# Substitutions in an antibody Fv against a plasmid stabilization protein

Target, a plasmid stabilization protein from Verrucomicrobiae: MLDFQFHPEADREADHEFDYLRIHGGDIVASRFLDALEHAIHSCRSHPLLYRMFDKNIRRVILHKPFGEYYLPFVVLDKTIYILAVAHAKRKPFYWRDRLGDTKSL

Starting Fv: VH: QVQLVQSGAEMKKPGSSVKVSCKASGGTLISQEFDWVRQAPGQGLEWMGGILPLLREAKYAEKFQGRLTITADRATNTAYMELSSLRFEDTAIYYCARDGKYDFPSPYFDYWGQGTLVTVSS VL: DIVMTQSPLSLPVTPGEPASISCRSNQSLVRNNGKTYLNWYLQRPGQSPQVLIYFASNRYPGVPDRFSGSGSGTDFTLKISRVEAEDVGVYYCMQSLQAPYTFGPGTKVDIK

The site combined a strand carrying F4 and F6 with helical surfaces that mixed hydrophobic residues (A14, L34, L37, I41) and charged ones (D11, D15, D35, E38, R45). CDR-H1 lay near D11 and D15, CDR-H2 spanned F4 and the helix bearing E38, CDR-H3 sat by F6 and P8, and CDR-L1 met the C-terminus.

Binder residues carry H: (heavy) or L: (light), target residues have no prefix, and numbering is sequential along each chain. All structures and binding effects were computed, not measured. Each design was made from the baseline, the best sequence so far, and compared with it.

## CDR-H3 and CDR-L1

Design 1. The modeled complex suggested that H:K101F/L:N33Y greatly loosened binding. H:K101 had only grazed P8, while L:N33 had packed against L106 and hydrogen-bonded to its backbone. With aromatic rings at both positions, no reliable pose emerged, so neither could be singled out.

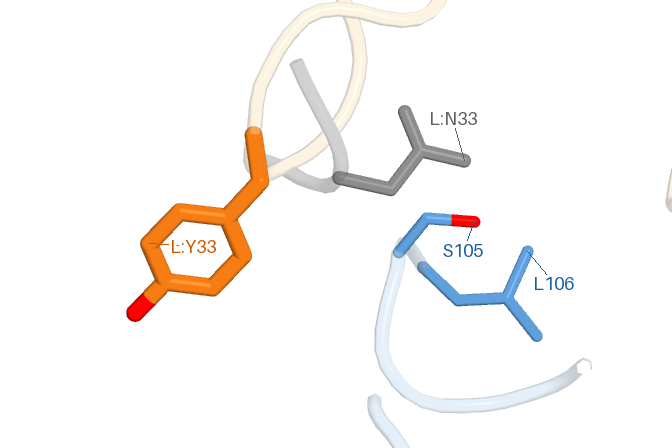
L:N33Y near S105 and L106, with the old side chain gray, the new one orange and target residues blue. The close-ups each come from a single predicted structure, whose polar contacts are dashed; the text follows the consensus of the predictions, so the two can differ.

Design 2. H:Y102R/H:S106P yielded a binder predicted to grip the target more firmly, and it became the baseline. H:Y102 had merely brushed P8, H:S106 had made no lasting contact, and neither replacement engaged the target steadily. L:N33 gained packing against S105, but the contacts explained little. Proline may have stiffened CDR-H3 in a useful shape.

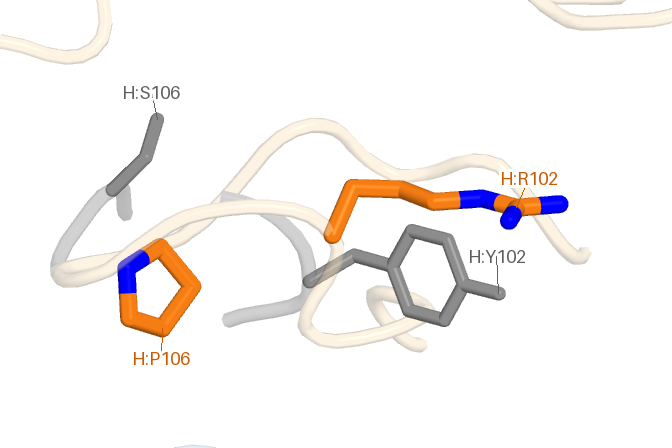
H:Y102R/H:S106P, with no target residue close enough to be drawn.

## CDR-H1 and CDR-H2 along the helices

Design 3. For the H:R56P variant, predicted affinity fell sharply. The arginine in CDR-H2 had formed salt bridges with D35 and E38, whereas proline scarcely reached E38. H:T28 also lost its packing on F18. The acidic patch probably needed a long, positive partner, although proline could also have distorted the loop.

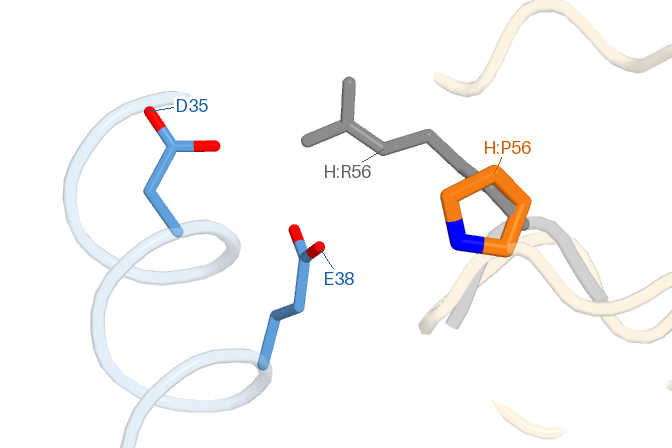
H:R56P beside D35 and E38.

Design 4. The computed change in binding for H:L29N/H:E57Y was a large decrease. Position H:29 stayed marginal with either side chain. H:E57, however, had formed a salt bridge with R45, and tyrosine only skimmed D3. Losing that charge pair was the likelier cause, though it was not tested alone.

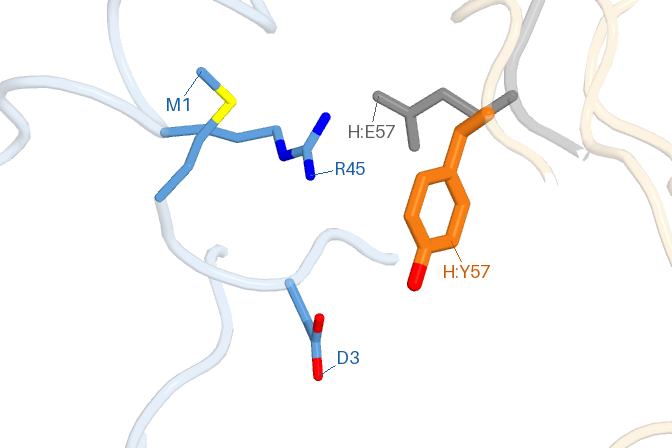
H:E57Y with M1, D3 and R45.

Design 5. The predicted effect of H:L29F/H:S31T/L:R31K was unfavorable for binding. Threonine kept the serine's packing on F6 and hydrogen bond to D11. H:F29 grazed D15 as leucine had, and L:K31 gave up a faint contact with L106. Nearby, H:T28 left F18, and H:I30 lost both A14 and its backbone hydrogen bond to D15, suggesting that CDR-H1 sat less snugly.

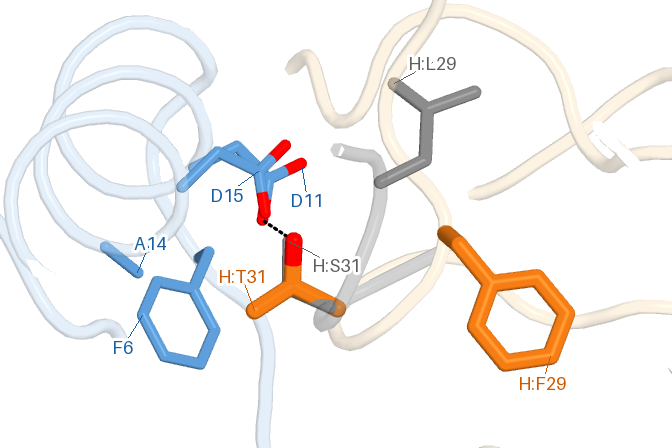
H:S31T/H:L29F with F6, D11, A14 and D15.

## The loops around F4, F6 and D11

Design 6. The modeled complex suggested that H:D103G left binding essentially unchanged, and the baseline stood. The aspartate in CDR-H3 had hardly reached P8, while glycine formed a backbone hydrogen bond to D11. The added flexibility may have offset the new bond.

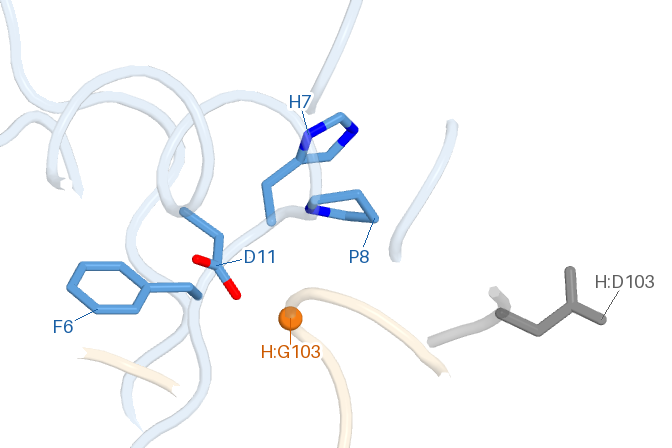
H:D103G near F6, H7, P8 and D11, with the old binder laid onto the new pose.

Design 7. H:S31D/H:P105V/L:R31F gave a binder expected to hold the target far less firmly. Its pose was too uncertain to read contacts from. H:P105 and L:R31 had been peripheral, near Q5 and L106, but H:S31 had hydrogen-bonded to D11. An aspartate there would plausibly have repelled that carboxylate.

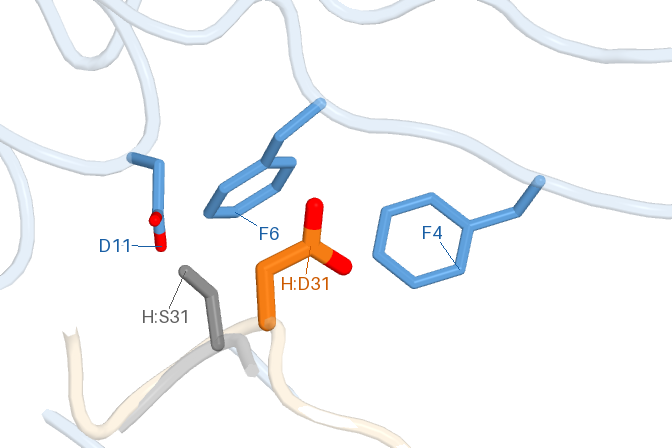
H:S31D with F4, F6 and D11.

Design 8. For H:L52F/H:L55E/H:F104K, modeled affinity dropped steeply. H:F52 still packed on F4. H:L55 had covered F4, E38 and I41; glutamate instead paired with R45, which H:E57 lost. H:F104 had nestled among F6, H7, P8, Y82, T103 and L106, whereas lysine only brushed F4. The pose shifted, and H:I30 left A14. Placing charges on largely nonpolar surfaces probably contributed.

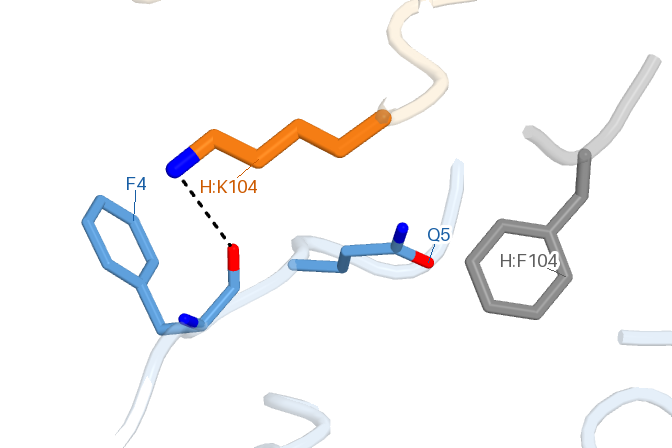
H:F104K near F4 and Q5, with the old binder laid onto the new pose.

Design 9. The predicted binding change for H:T28G was negligible, and it was not kept. Threonine's packing on F18 and hydrogen bond to D19 disappeared, leaving glycine grazing D15, and L:N33 left S105. H:L29 gained a backbone hydrogen bond to D15, which may have compensated.

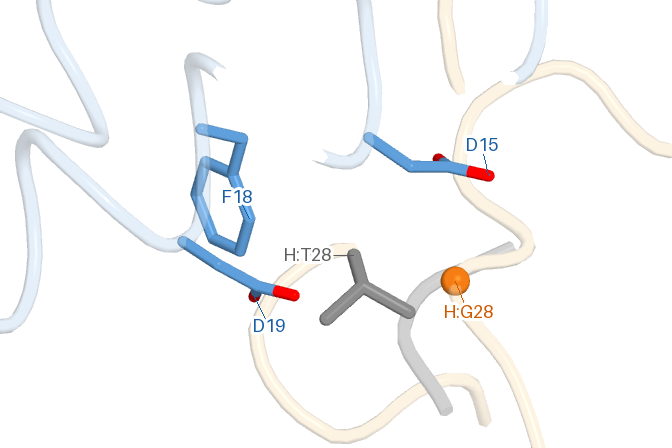
H:T28G with D15, F18 and D19.

Design 10. The computed effect of H:S31T/H:F104S/H:P105S on binding was unfavorable. H:T31 retained the serine's contacts and added packing on D11. H:S104 gave up the aromatic contacts and just skimmed D3 and F4, while H:S105 stayed marginal at Q5. H:D103 gained packing on Q5, but H:I30 lost its bond to D15 and L:N33 left S105. No one substitution could be assigned the loss.

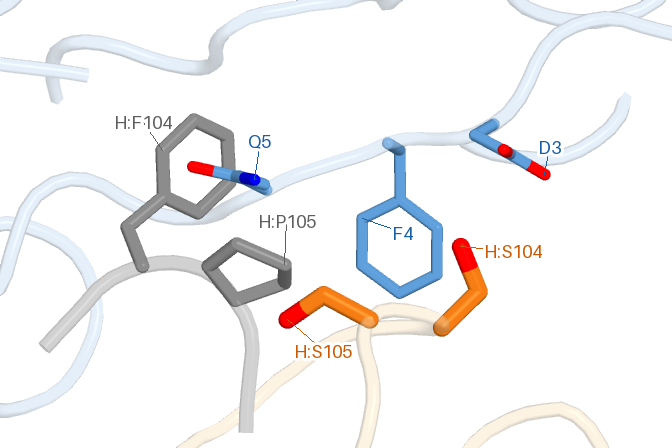
H:F104S/H:P105S near D3, F4 and Q5, with the old binder laid onto the new pose.

Design 11. The model indicated that H:S31R/H:R56F/H:K101P loosened binding considerably. H:R31 turned the hydrogen bond with D11 into a salt bridge. H:F56 packed on E38 but could not replace the salt bridges to D35 and E38. H:P101 lost the lysine's faint contacts with P8 and D11, and H:L54 left F6. As in design 3, removing H:R56 was a likely cost.

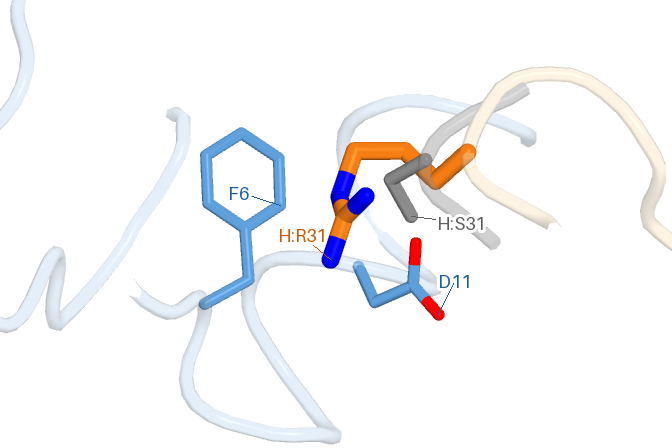
H:S31R with F6 and D11.

Design 12. H:T28I/H:L54F/H:F104Y yielded a weaker predicted grip. H:I28 lost F18 and D19. H:F54 kept L37 but traded F6 for F4, E38 and I41. H:Y104 left the phenylalanine's site, packing on D3 and F4 and bonding backbone to backbone with F4. In the shifted pose, H:I30 lost F18 and its D15 bond, and H:S31 left F6. The bulkier residues may have displaced CDR-H1.

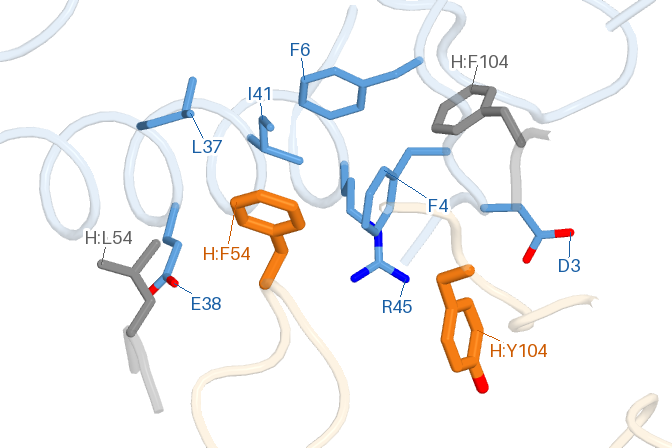
H:F104Y/H:L54F with D3, F4, F6, L37, E38, I41 and R45, the old binder laid onto the new pose.

Design 13. For the H:S31T/H:D103G/H:F104S variant, predicted affinity rose, making it the baseline. H:T31 hydrogen-bonded to and packed on D11, though no longer on F6, and the H:G103 backbone also bonded to D11. H:S104 made no steady contact, so the extensive packing of H:F104 was dispensable here. H:D103G had been neutral alone, and the other two had appeared in design 10, which suggested that the gain depended on the combination.

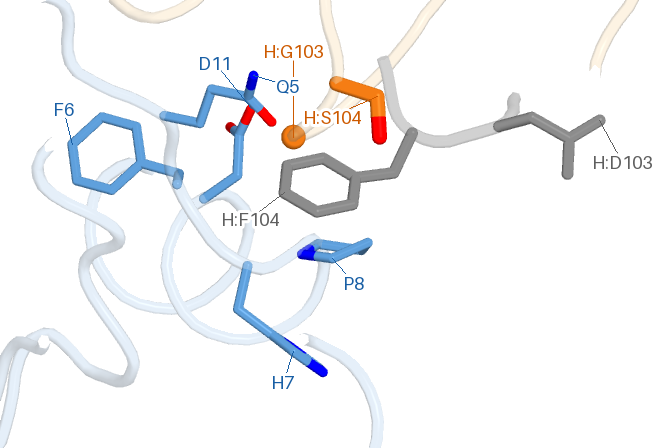
H:F104S/H:D103G near Q5, F6, H7, P8 and D11, with the old binder laid onto the new pose.

## The strand and the neighboring hydrophobic surface

Design 14. The modeled change for H:L52I/H:L55W/H:G103Y was a large decrease in binding, with no dependable pose. Both leucines had packed on F4, with H:L55 also against E38 and I41, and H:G103 had bonded to D11. Tryptophan may have been too large for the space between strand and helix, or tyrosine may have denied CDR-H3 a shape that glycine allowed.

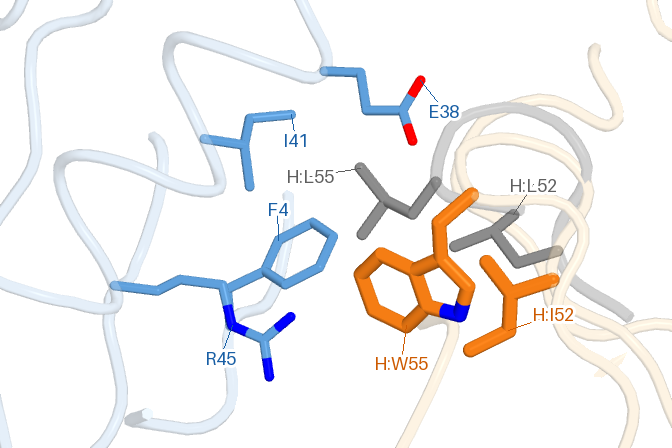
H:L55W/H:L52I with F4, E38, I41 and R45.

Design 15. The predicted effect of H:I30F/H:L55W/H:G103E was strongly unfavorable, and the binder again had no well-defined placement. H:I30 had packed on F18, where phenylalanine added bulk, and glutamate would have brought negative charge near D11. Like design 14, this one both enlarged H:L55 and replaced H:G103, so those effects remained entangled.

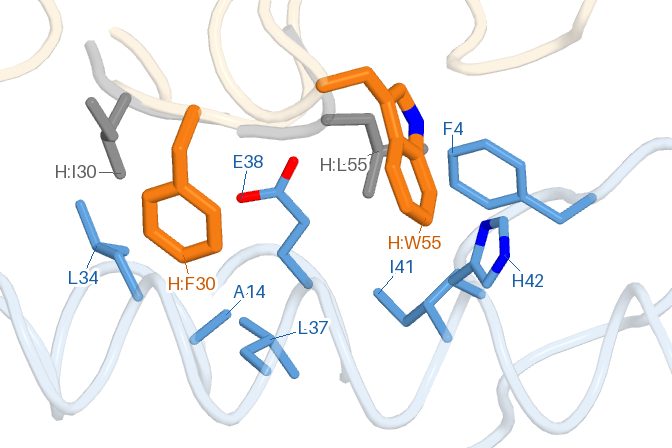
H:L55W/H:I30F with F4, A14, L34, L37, E38, I41 and H42.

Design 16. The modeled complex suggested that H:P105T greatly tightened binding, and it became the baseline. Proline had packed on Q5; threonine hydrogen-bonded to Q5 and packed on D3. The pose shifted: H:T28 moved from F18 and D19 to D11, H:L29 gained a backbone bond to D15, and H:R102 left R12. Replacing proline plausibly freed CDR-H3 to lie along the strand while adding a hydroxyl partner for Q5. Serine and valine had appeared here only in unfavorable combinations on an earlier baseline, so whether threonine was uniquely suited remained open.

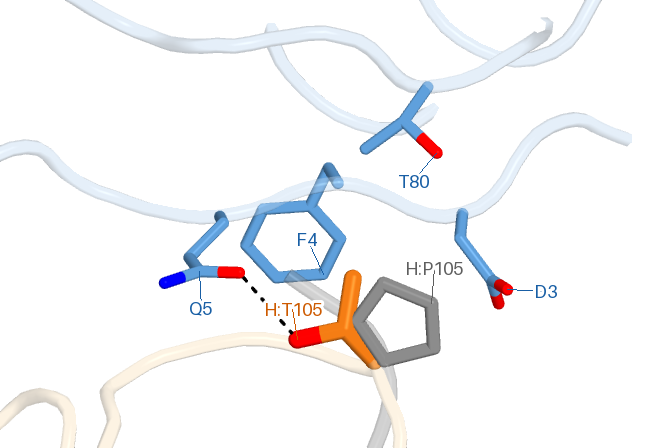
H:P105T with D3, F4, Q5 and T80, the old binder laid onto the new pose.

Design 17. H:I30L/H:K101G/H:G103S produced a binder predicted to grip much less firmly. H:I30 had packed on A14, D15, F18 and L34, with a backbone bond to D15; leucine kept only L34. H:G101 lost the lysine's packing on Q5, which H:S103 now contacted. H:T28 left D11, and H:L54 left L34. Isoleucine's branching probably fitted the helices better, though the substitutions were not separated.

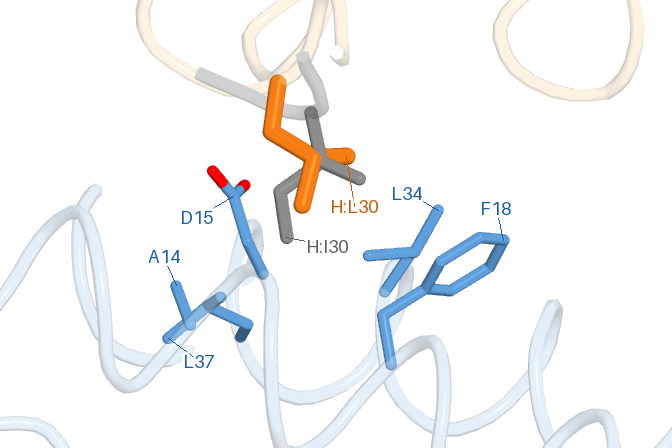
H:I30L with A14, D15, F18, L34 and L37.

## The final interface

Design 16 was the best overall, with a confidently modeled interface and far stronger predicted binding than the start. It carried H:S31T/H:Y102R/H:D103G/H:F104S/H:P105T/H:S106P.

Final Fv: VH: QVQLVQSGAEMKKPGSSVKVSCKASGGTLITQEFDWVRQAPGQGLEWMGGILPLLREAKYAEKFQGRLTITADRATNTAYMELSSLRFEDTAIYYCARDGKRGSTPPYFDYWGQGTLVTVSS VL: DIVMTQSPLSLPVTPGEPASISCRSNQSLVRNNGKTYLNWYLQRPGQSPQVLIYFASNRYPGVPDRFSGSGSGTDFTLKISRVEAEDVGVYYCMQSLQAPYTFGPGTKVDIK

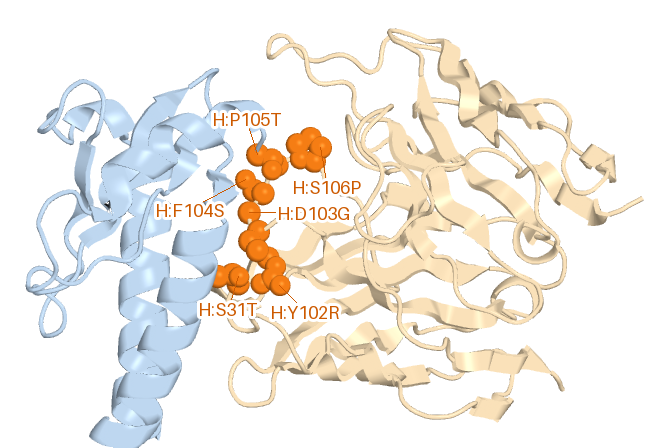
The final complex, with the target pale blue, the binder pale orange and side chains that differ from the start as orange spheres.

Against this target, the predictions favored a CDR-H3 that ran along the strand. H:R102 and H:S104 paired backbone to backbone with F6 and F4, while small hydroxyl residues at H:104 and H:105 bonded to D3 and Q5. Glycine at H:103 accompanied this arrangement. D11 was met by H:T28, H:T31 and a salt bridge from H:R102, and D15 by the CDR-H1 backbone.

The preferred designs kept aliphatic side chains on the hydrophobic surface: H:I30 against A14, F18 and L34, and leucines at H:52, H:54 and H:55 across F4, F6, L37 and I41. They also kept complementary charges, with H:R56 and the untested framework residue H:R74 facing D35 and E38, and H:E57 facing R45. In the final model, L:R31 paired with D3.

The clearest thing to avoid was losing H:R56. On the weaker evidence of combined substitutions, the predictions also disfavored removing H:E57, putting acidic residues near D11, and introducing aromatic bulk or charge where isoleucine and leucine already fitted.